Tuning a minibinder for an archaeal ribonuclease P protein

The target is ribonuclease P protein component 4 from Archaea, part of the enzyme that trims precursor tRNAs. The starting design is a helical minibinder of 84 residues.

Target sequence: MVKVSIKTARQQTAKSRIKTLFEEAEKRQQYAKRYITLARKIAQKNNVRIPLELRRRFCKNCNAYLIPGKNCRIRTYKQKVIIRCLECHTIKRIPVKKR

Starting design: QQEFLDEEARKMFEEFLEDVESGEGLSEREAFLMAYVFYYVFGMSKETLKELFIERAGVSPEEVEKLFKQVEEYIEEELEEEEE

Predicted structure:
């Protein structure tokens, strides 16, 4: 039986921890920045990429967990989705391809 | 907790409609972008979002189903391309 890579096992564990932290950030918003900050440190330390779905749910500048109607504003501009973080005023652009 | 998030997202959805670039109503492209963001990015209930499109944006039930089919197909393709 070929040994499972230790690197691969660490990366799978890291991805699970990151997902759990994002779930907790959604549930306990008063601690959300703390959870997002930790999730990013885990991703960096283990050389894993936060899944695309989750990368779009936080502000990369201030680590806020983005909640529509509370701490971010969403608009369209030039056929793109623009999300403005109201905690630090950074703008996140989500390119959506035409089909 | 999901119900509370849906209520705040509902207010944002309605504000979004007021800010729509076109003053003539919701275009197919704008509907696609709204569904993508509110459903996939922010995790709003699919059922609640469909109701909002029908009741607030005037989209027919048939067009709402077509819209979400297109959005879900786009998401699947996007995730397949996310392999690095």
């Amino acid at each position: 039986m070929v040994k499972v890579s230790i690197k691969t096992a660490r990366q799978q564990t890291a991805k699970s921890r990151i997902k759990t932290l994002f779930e907790e950030a959604e549930k306990r918003q008063q601690y959300a920045k703390r959870y997002i900050t930790l999730a990013r440190k885990i991703a960096q330390k283990n050389n894993v990429r936060i899944p695309l779905e989750l990368r779009r749910r936080f502000c990369k500048n201030c680590n806020a967990y983005l909640i529509p109607g509370k701490n971010c504003r969403i608009r369209t501009y030039k056929q793109k989705v623009i999300i403005r973080c109201l905690e630090c005023h950074t703008i996140k652009r989500i390119p959506v391809k035409k089909r | 907790q999901q119900e509370f998030l849906d209520e705040e997202a509902r207010k944002m959805f309605e504000e979004f409609l007021e800010d729509v670039e076109s003053g003539e109503g919701l275009s197919e492209r704008e509907a696609f972008l709204m569904a993508y963001v509110f459903y996939y990015v922010f995790g709003m209930s699919k059922e609640t979002l469909k109701e909002l499109f029908i009741e607030r944006a005037g989209v027919s039930p048939e067009e709402v189903e077509k819209l979400f089919k297109q959005v879900e197909e786009y998401i699947e393709e996007e995730l397949e391309e996310e392999e690095e």

The binder's first two helices lie against the target's strands and neighbouring loops. Met12 and Phe16 from helix 1, with Leu33, Val37, Phe38 and Phe42 from helix 2, cover a largely nonpolar patch around the target's Pro68, Ile74, Val81 and Val96. Helix 4 runs past the target's tail and one of its helices, pairing glutamates with arginines and a lysine.

Every structure and every effect on binding described here is a computed prediction, not a measurement. Each candidate is made from and compared with the template, meaning the best design so far.

The first candidate combines L33A and E78K, and comes out behind in the prediction, with no reliable binding pose. In the template, Leu33 on helix 2 nestles among the target's Thr76, Gln79, Val81 and Val96, while Glu78 on helix 4 forms a salt bridge with the target's Arg56. Alanine would leave a gap, and lysine would put like charges together. Either could be responsible.

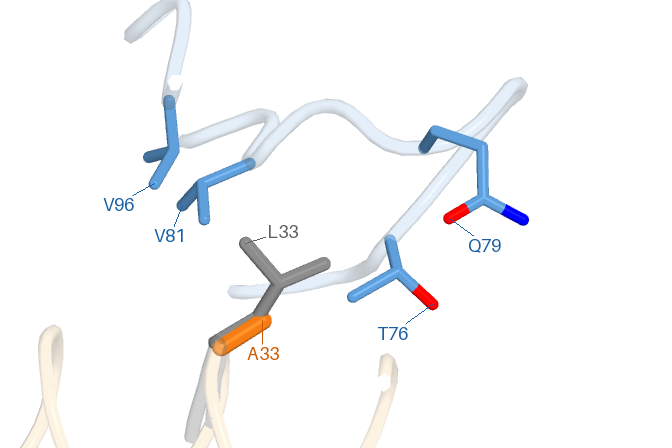
L33A laid onto the template's pose, with the old side chain in gray, the new one in orange and the target's Thr76, Gln79, Val81 and Val96 in blue. Here and below, any dashes link polar atoms that lie close in one sampled model; some don't hold up in repeat predictions, and the text doesn't count them.

Q70H with E73M comes out about level in the prediction. Both positions are on helix 4, and neither holds a steady contact with the target before or after. A salt bridge from the binder's Asp19 to the target's Arg75 drops out at no evident cost. The template stays.

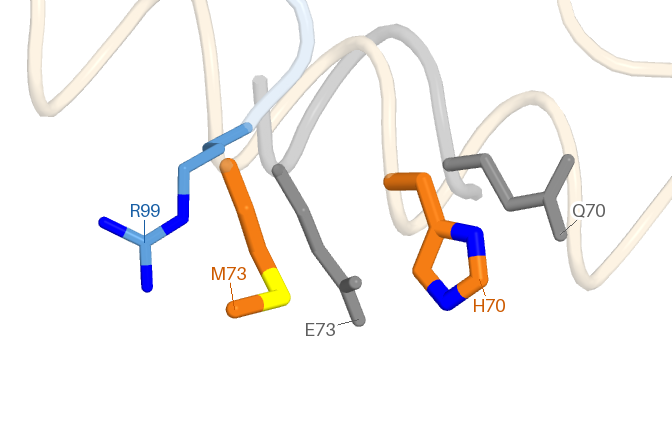
Q70H and E73M, with the target's Arg99.

E73Q on its own also leaves the prediction essentially unchanged, and is not kept. Glutamine removes the charge while preserving the shape, and like glutamate it finds no lasting partner on the target.

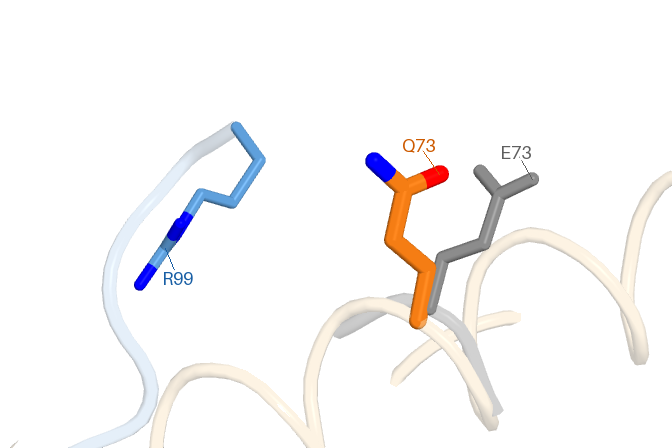
E73Q, with the target's Arg99.

With L5T, the candidate comes out ahead in the prediction and becomes the template. Leu5, early in helix 1, only grazes the target's Glu26 and Ile67, and the smaller, more polar threonine makes no steady contact. Elsewhere, the binder's Gln2 gains contact with the target's Glu26 and its Leu33 with the target's Lys80, while Met12 loses some packing and Asp19 its salt bridge. The helix may settle differently, but these contacts offer no clear explanation.

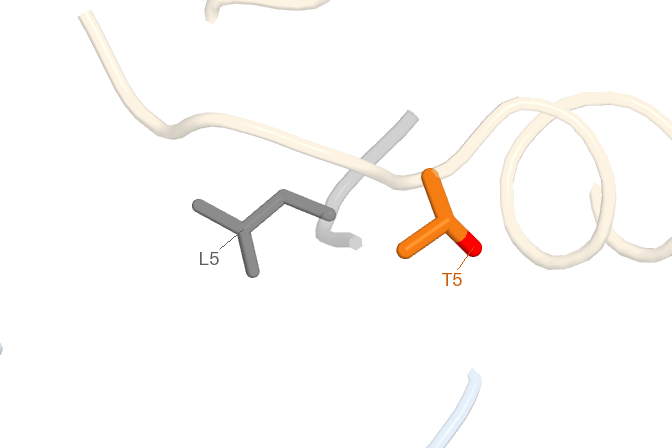
L5T, with the earlier binder laid onto the new pose and no target residue near enough to draw.

Pairing F16H with Y36P puts the candidate far behind in the prediction, and no convincing pose emerges. Phe16 on helix 1 had rested on the target's Ile74, Arg75 and Thr76. Tyr36 on helix 2 had hydrogen bonded to the target's Arg56 and leaned on its Val96. Histidine is smaller and more polar than phenylalanine, and proline tends to break a helix, so both mutations are plausible causes.

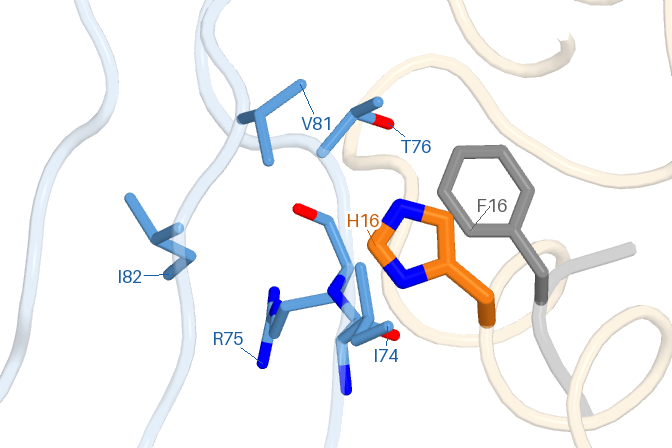
F16H laid onto the template's pose, near the target's Ile74, Arg75 and Thr76.

Y40H finishes roughly even in the prediction, so Tyr40 stays. This helix 2 tyrosine lies against the target's Glu53, whereas histidine just brushes Arg56. Next door, the binder's Val41 loses a backbone hydrogen bond to the target's Arg57, and Phe42 gains packing on that arginine. The tyrosine's contact appears dispensable.

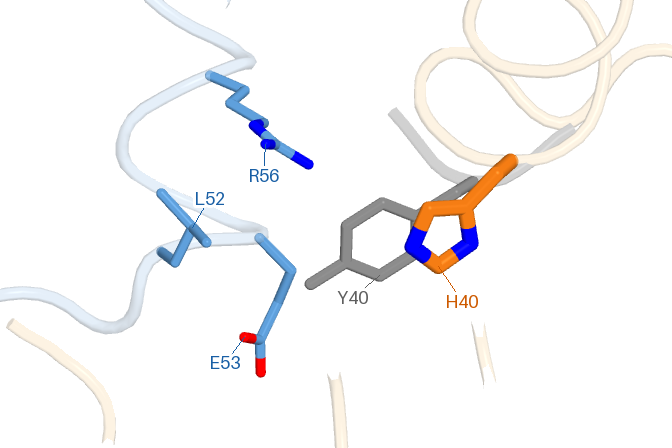
Y40H, with the target's Leu52, Glu53 and Arg56.

A9I moves ahead in the prediction and is carried forward alongside L5T. Neither alanine nor isoleucine at this helix 1 position touches the target steadily. The binder's Asp19 does regain its salt bridge to the target's Arg75, and its Met44 reaches the target's Pro68, while Tyr36 loses some packing. The larger side chain may help indirectly by adjusting how the helices sit, though the contacts leave the cause open.

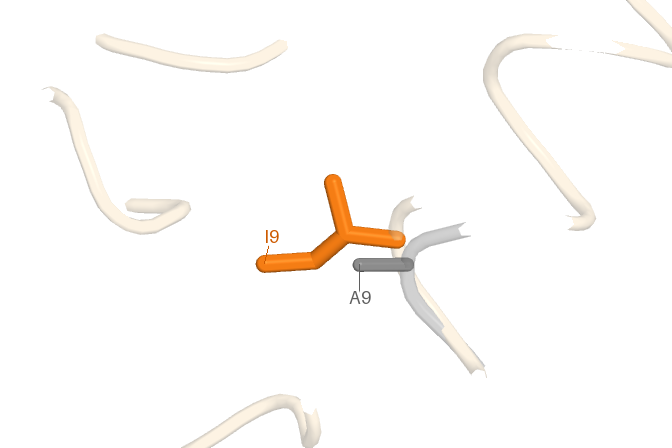
A9I, with no target residue near enough to draw.

The candidate carrying Y36K and E82R falls far behind in the prediction and has no dependable pose. The binder's Tyr36 had covered the target's Val96, and Glu82 on helix 4 had formed salt bridges with the target's Arg49 and Arg55 while touching Leu52. Both mutations bring positive charge toward an already basic surface. Repulsion is a reasonable guess, but it cannot be separated from the loss of the aromatic ring.

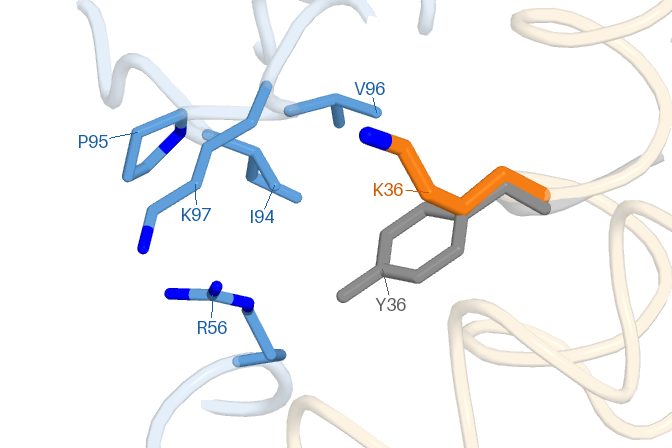
Y36K laid onto the template's pose, near the target's Arg56, Ile94, Val96 and Lys97.

Y74F, which removes only a hydroxyl group, lands far behind in the prediction. The binder's Tyr74, on helix 4, lies along the target's Val96, Lys97 and Arg99 and hydrogen bonds to the backbone of Lys97. Phenylalanine retains only the Val96 contact, and the binder's Arg29 loses its own hydrogen bond to that backbone. The hydroxyl probably helps pin the target's tail in place, which a bare ring cannot do.

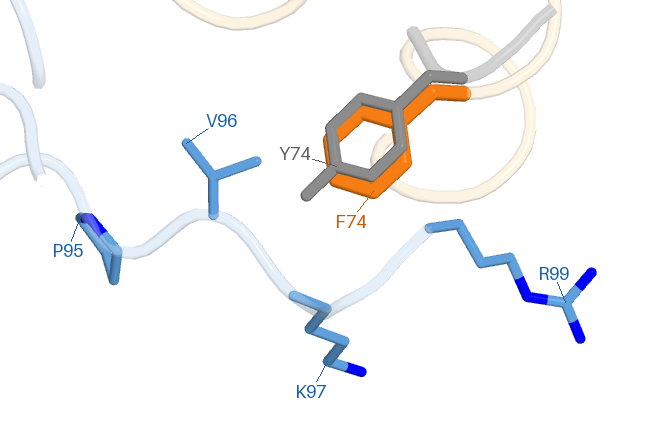
Y74F, with the target's Pro95, Val96, Lys97 and Arg99.

F42M also comes out far behind in the prediction, without a trustworthy pose. Phe42 on helix 2 fits among the target's Leu66, Pro68, Ile74 and Ile83. Methionine is nonpolar too, but it is slimmer and more flexible, which suggests that this pocket needs the breadth and rigidity of a ring.

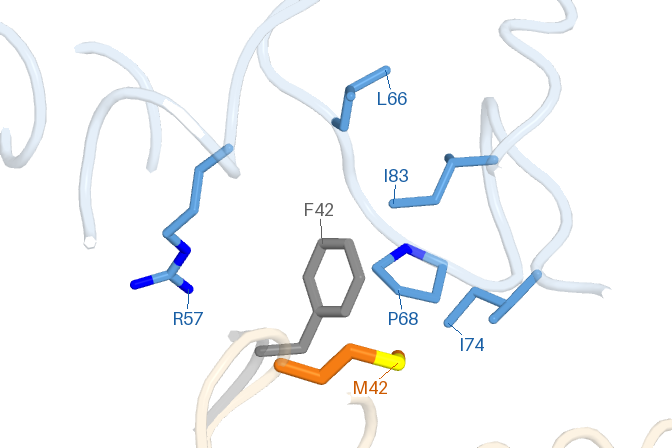
F42M laid onto the template's pose, among the target's Arg57, Leu66, Pro68, Ile74 and Ile83.

Together, E8Y and M12D come out far ahead in the prediction, and both join the template. On helix 1, Glu8 had no steady partner, whereas Tyr8 lies across the target's Ile67, Gly69 and Lys70. Met12 had touched only the target's Pro68. Asp12 keeps that contact and adds Gly69, a hydrogen bond to the backbone of Ile74 and a salt bridge with Arg75.

The pose shifts as well. The binder's Thr5 now hydrogen bonds to the target's Gln29, and its Ile9 meets the target's Pro68 through packing and a backbone hydrogen bond, while Phe4, Phe16 and Asp19 give up some packing. A ring over the loop and an acid beside an arginine both make chemical sense, but neither is tested alone, so the credit belongs to the pair.

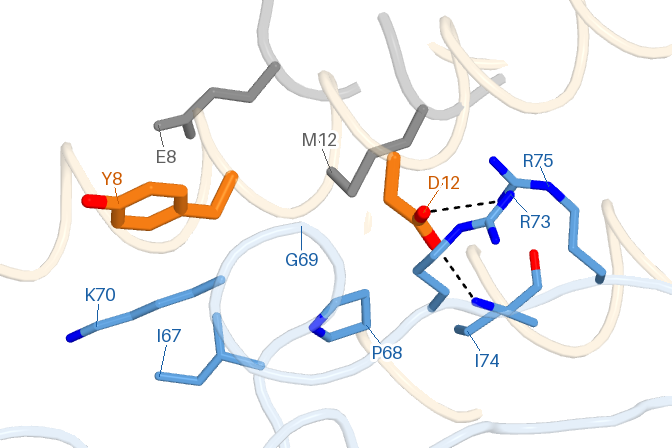
E8Y and M12D, with the target's loop from Ile67 to Lys70 and its Arg73, Ile74 and Arg75.

F16G combined with L33E drops behind in the prediction. The binder's Phe16 had rested on the target's Arg75, which glycine hardly reaches, and glycine also tends to loosen a helix. Glu33 stays against the target's Gln79, Val81 and Val96 but loses leucine's contacts with Thr76 and Lys80. The binder's Glu30 lets go of Thr76 too. A new salt bridge from its Glu15 to the target's Arg75 apparently does not make up for these losses.

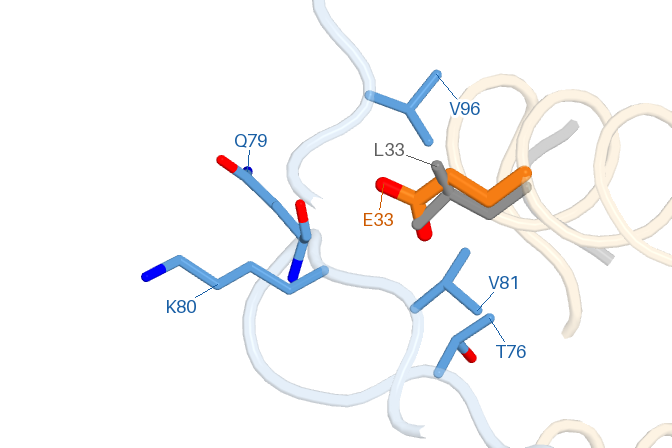
L33E in the double mutant, with the target's Thr76, Gln79, Lys80, Val81 and Val96.

L33E alone ends up far behind in the prediction. This time glutamate touches the target's Thr76, Gln79 and Val96 but loses Lys80 and Val81. The binder's Glu30 again parts from Thr76, and its Met34 from the target's Ile74. Placing a charge against valines is probably costly, even on a basic target. The contacts do not explain why the setback is smaller when F16G is also present.

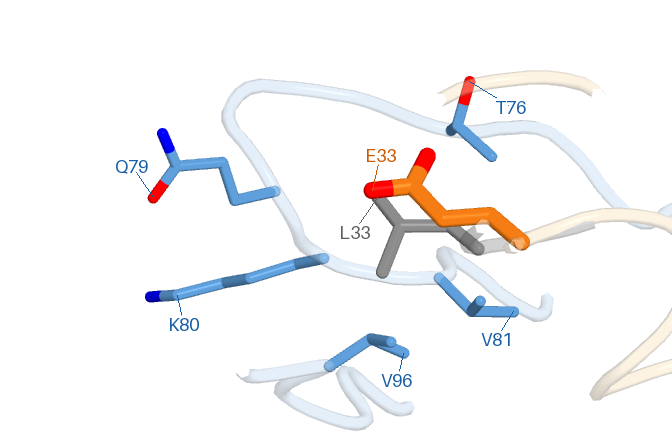
L33E alone, with the target's Thr76, Gln79, Lys80, Val81 and Val96.

D19E makes no real difference in the prediction, and the template keeps its aspartate. Either acid at this helix 1 position forms salt bridges with the target's Arg73 and Arg75, and in the candidate the binder's Glu15 also pairs with Arg75. Flexible arginines can presumably accommodate both lengths.

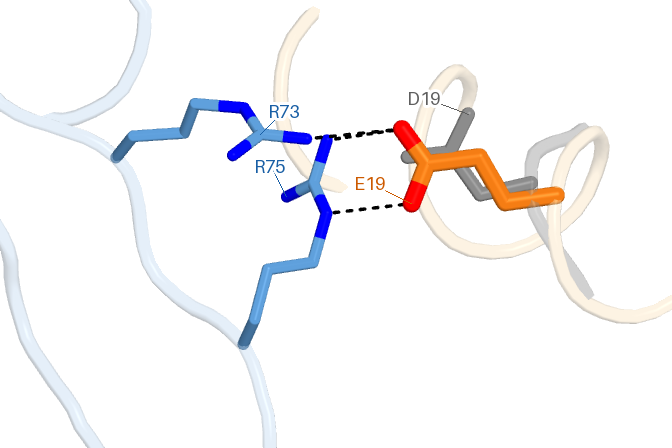
D19E, with the target's Arg73 and Arg75.

F16Q comes out behind in the prediction. Glutamine keeps phenylalanine's contact with the target's Arg75 and even adds a hydrogen bond to the backbone of Ile74. However, the binder's Glu30 loses its hold on the target's Thr76, and its Thr5 switches from the target's Gln29 to Glu26. An aromatic face may suit the arginine better, or may support the surrounding interface in a way the extra hydrogen bond cannot replace.

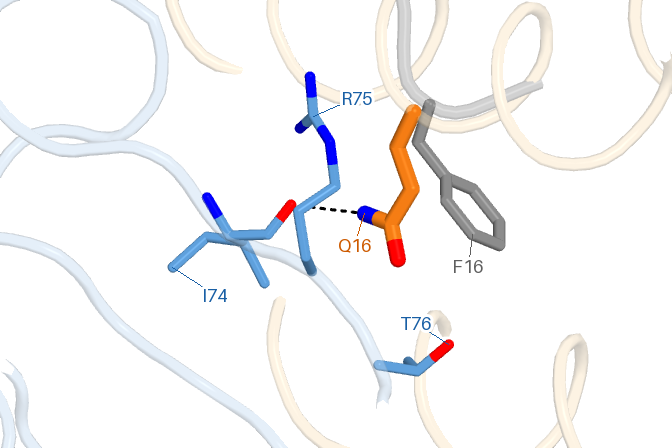
F16Q, with the target's Ile74, Arg75 and Thr76.

R29M trails the template in the prediction. The binder's Arg29, on helix 2, lies against the target's Gln79 and Lys98 and hydrogen bonds to the backbone of Val96. Methionine holds on to Gln79 alone. A few contacts appear elsewhere, but the arginine's reach and hydrogen bonding seem worth more, despite its positive charge.

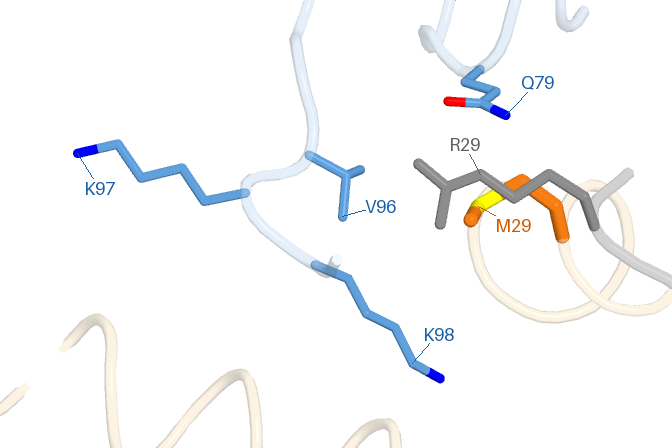
R29M, with the target's Gln79, Val96, Lys97 and Lys98.

The best design overall carries L5T, E8Y, A9I and M12D, all on helix 1. It comes out far ahead of the start in the prediction, with a confidently modelled interface.

Final design: QQEFTDEYIRKDFEEFLEDVESGEGLSEREAFLMAYVFYYVFGMSKETLKELFIERAGVSPEEVEKLFKQVEEYIEEELEEEEE

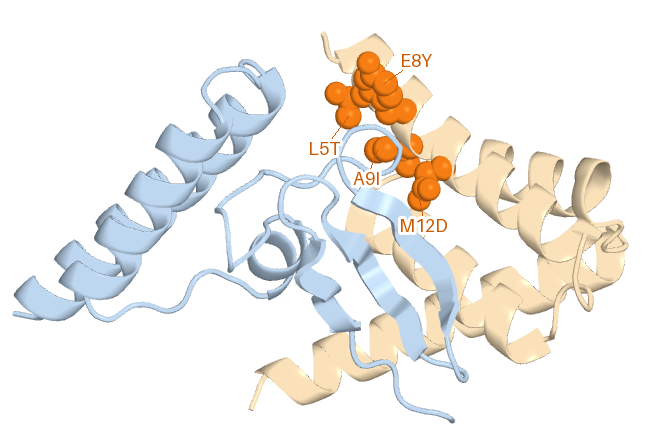
The final complex, with the target in pale blue, the binder in pale orange and the side chains changed by L5T, E8Y, A9I and M12D as orange spheres.

For this target, the predictions favor a nonpolar centre on the binder's helix 2, with leucine at 33 against the target's Val81 and Val96 and phenylalanine at 42 in the pocket by Leu66 and Ile83. Binder positions 34, 37, 38 and 41 add packing, though they are never varied. The binder's Arg29 and Tyr74 appear to anchor the target's tail through hydrogen bonds to its backbone. On helix 1, the predictions favor Tyr8 and Asp12 as a pair, on a background of Thr5 and Ile9, with phenylalanine at 16 and either acid at 19 facing the target's arginines. Binder positions 40, 70 and 73 tolerate the substitutions tried.

The predictions argue against a charge at binder position 33, a flexible chain in place of the ring at 42, glutamine at 16, and removing the hydrogen bonding groups at 29 or 74. Replacing Tyr36, or turning Glu78 or Glu82 positive, also looks risky, although that evidence comes only from paired mutations.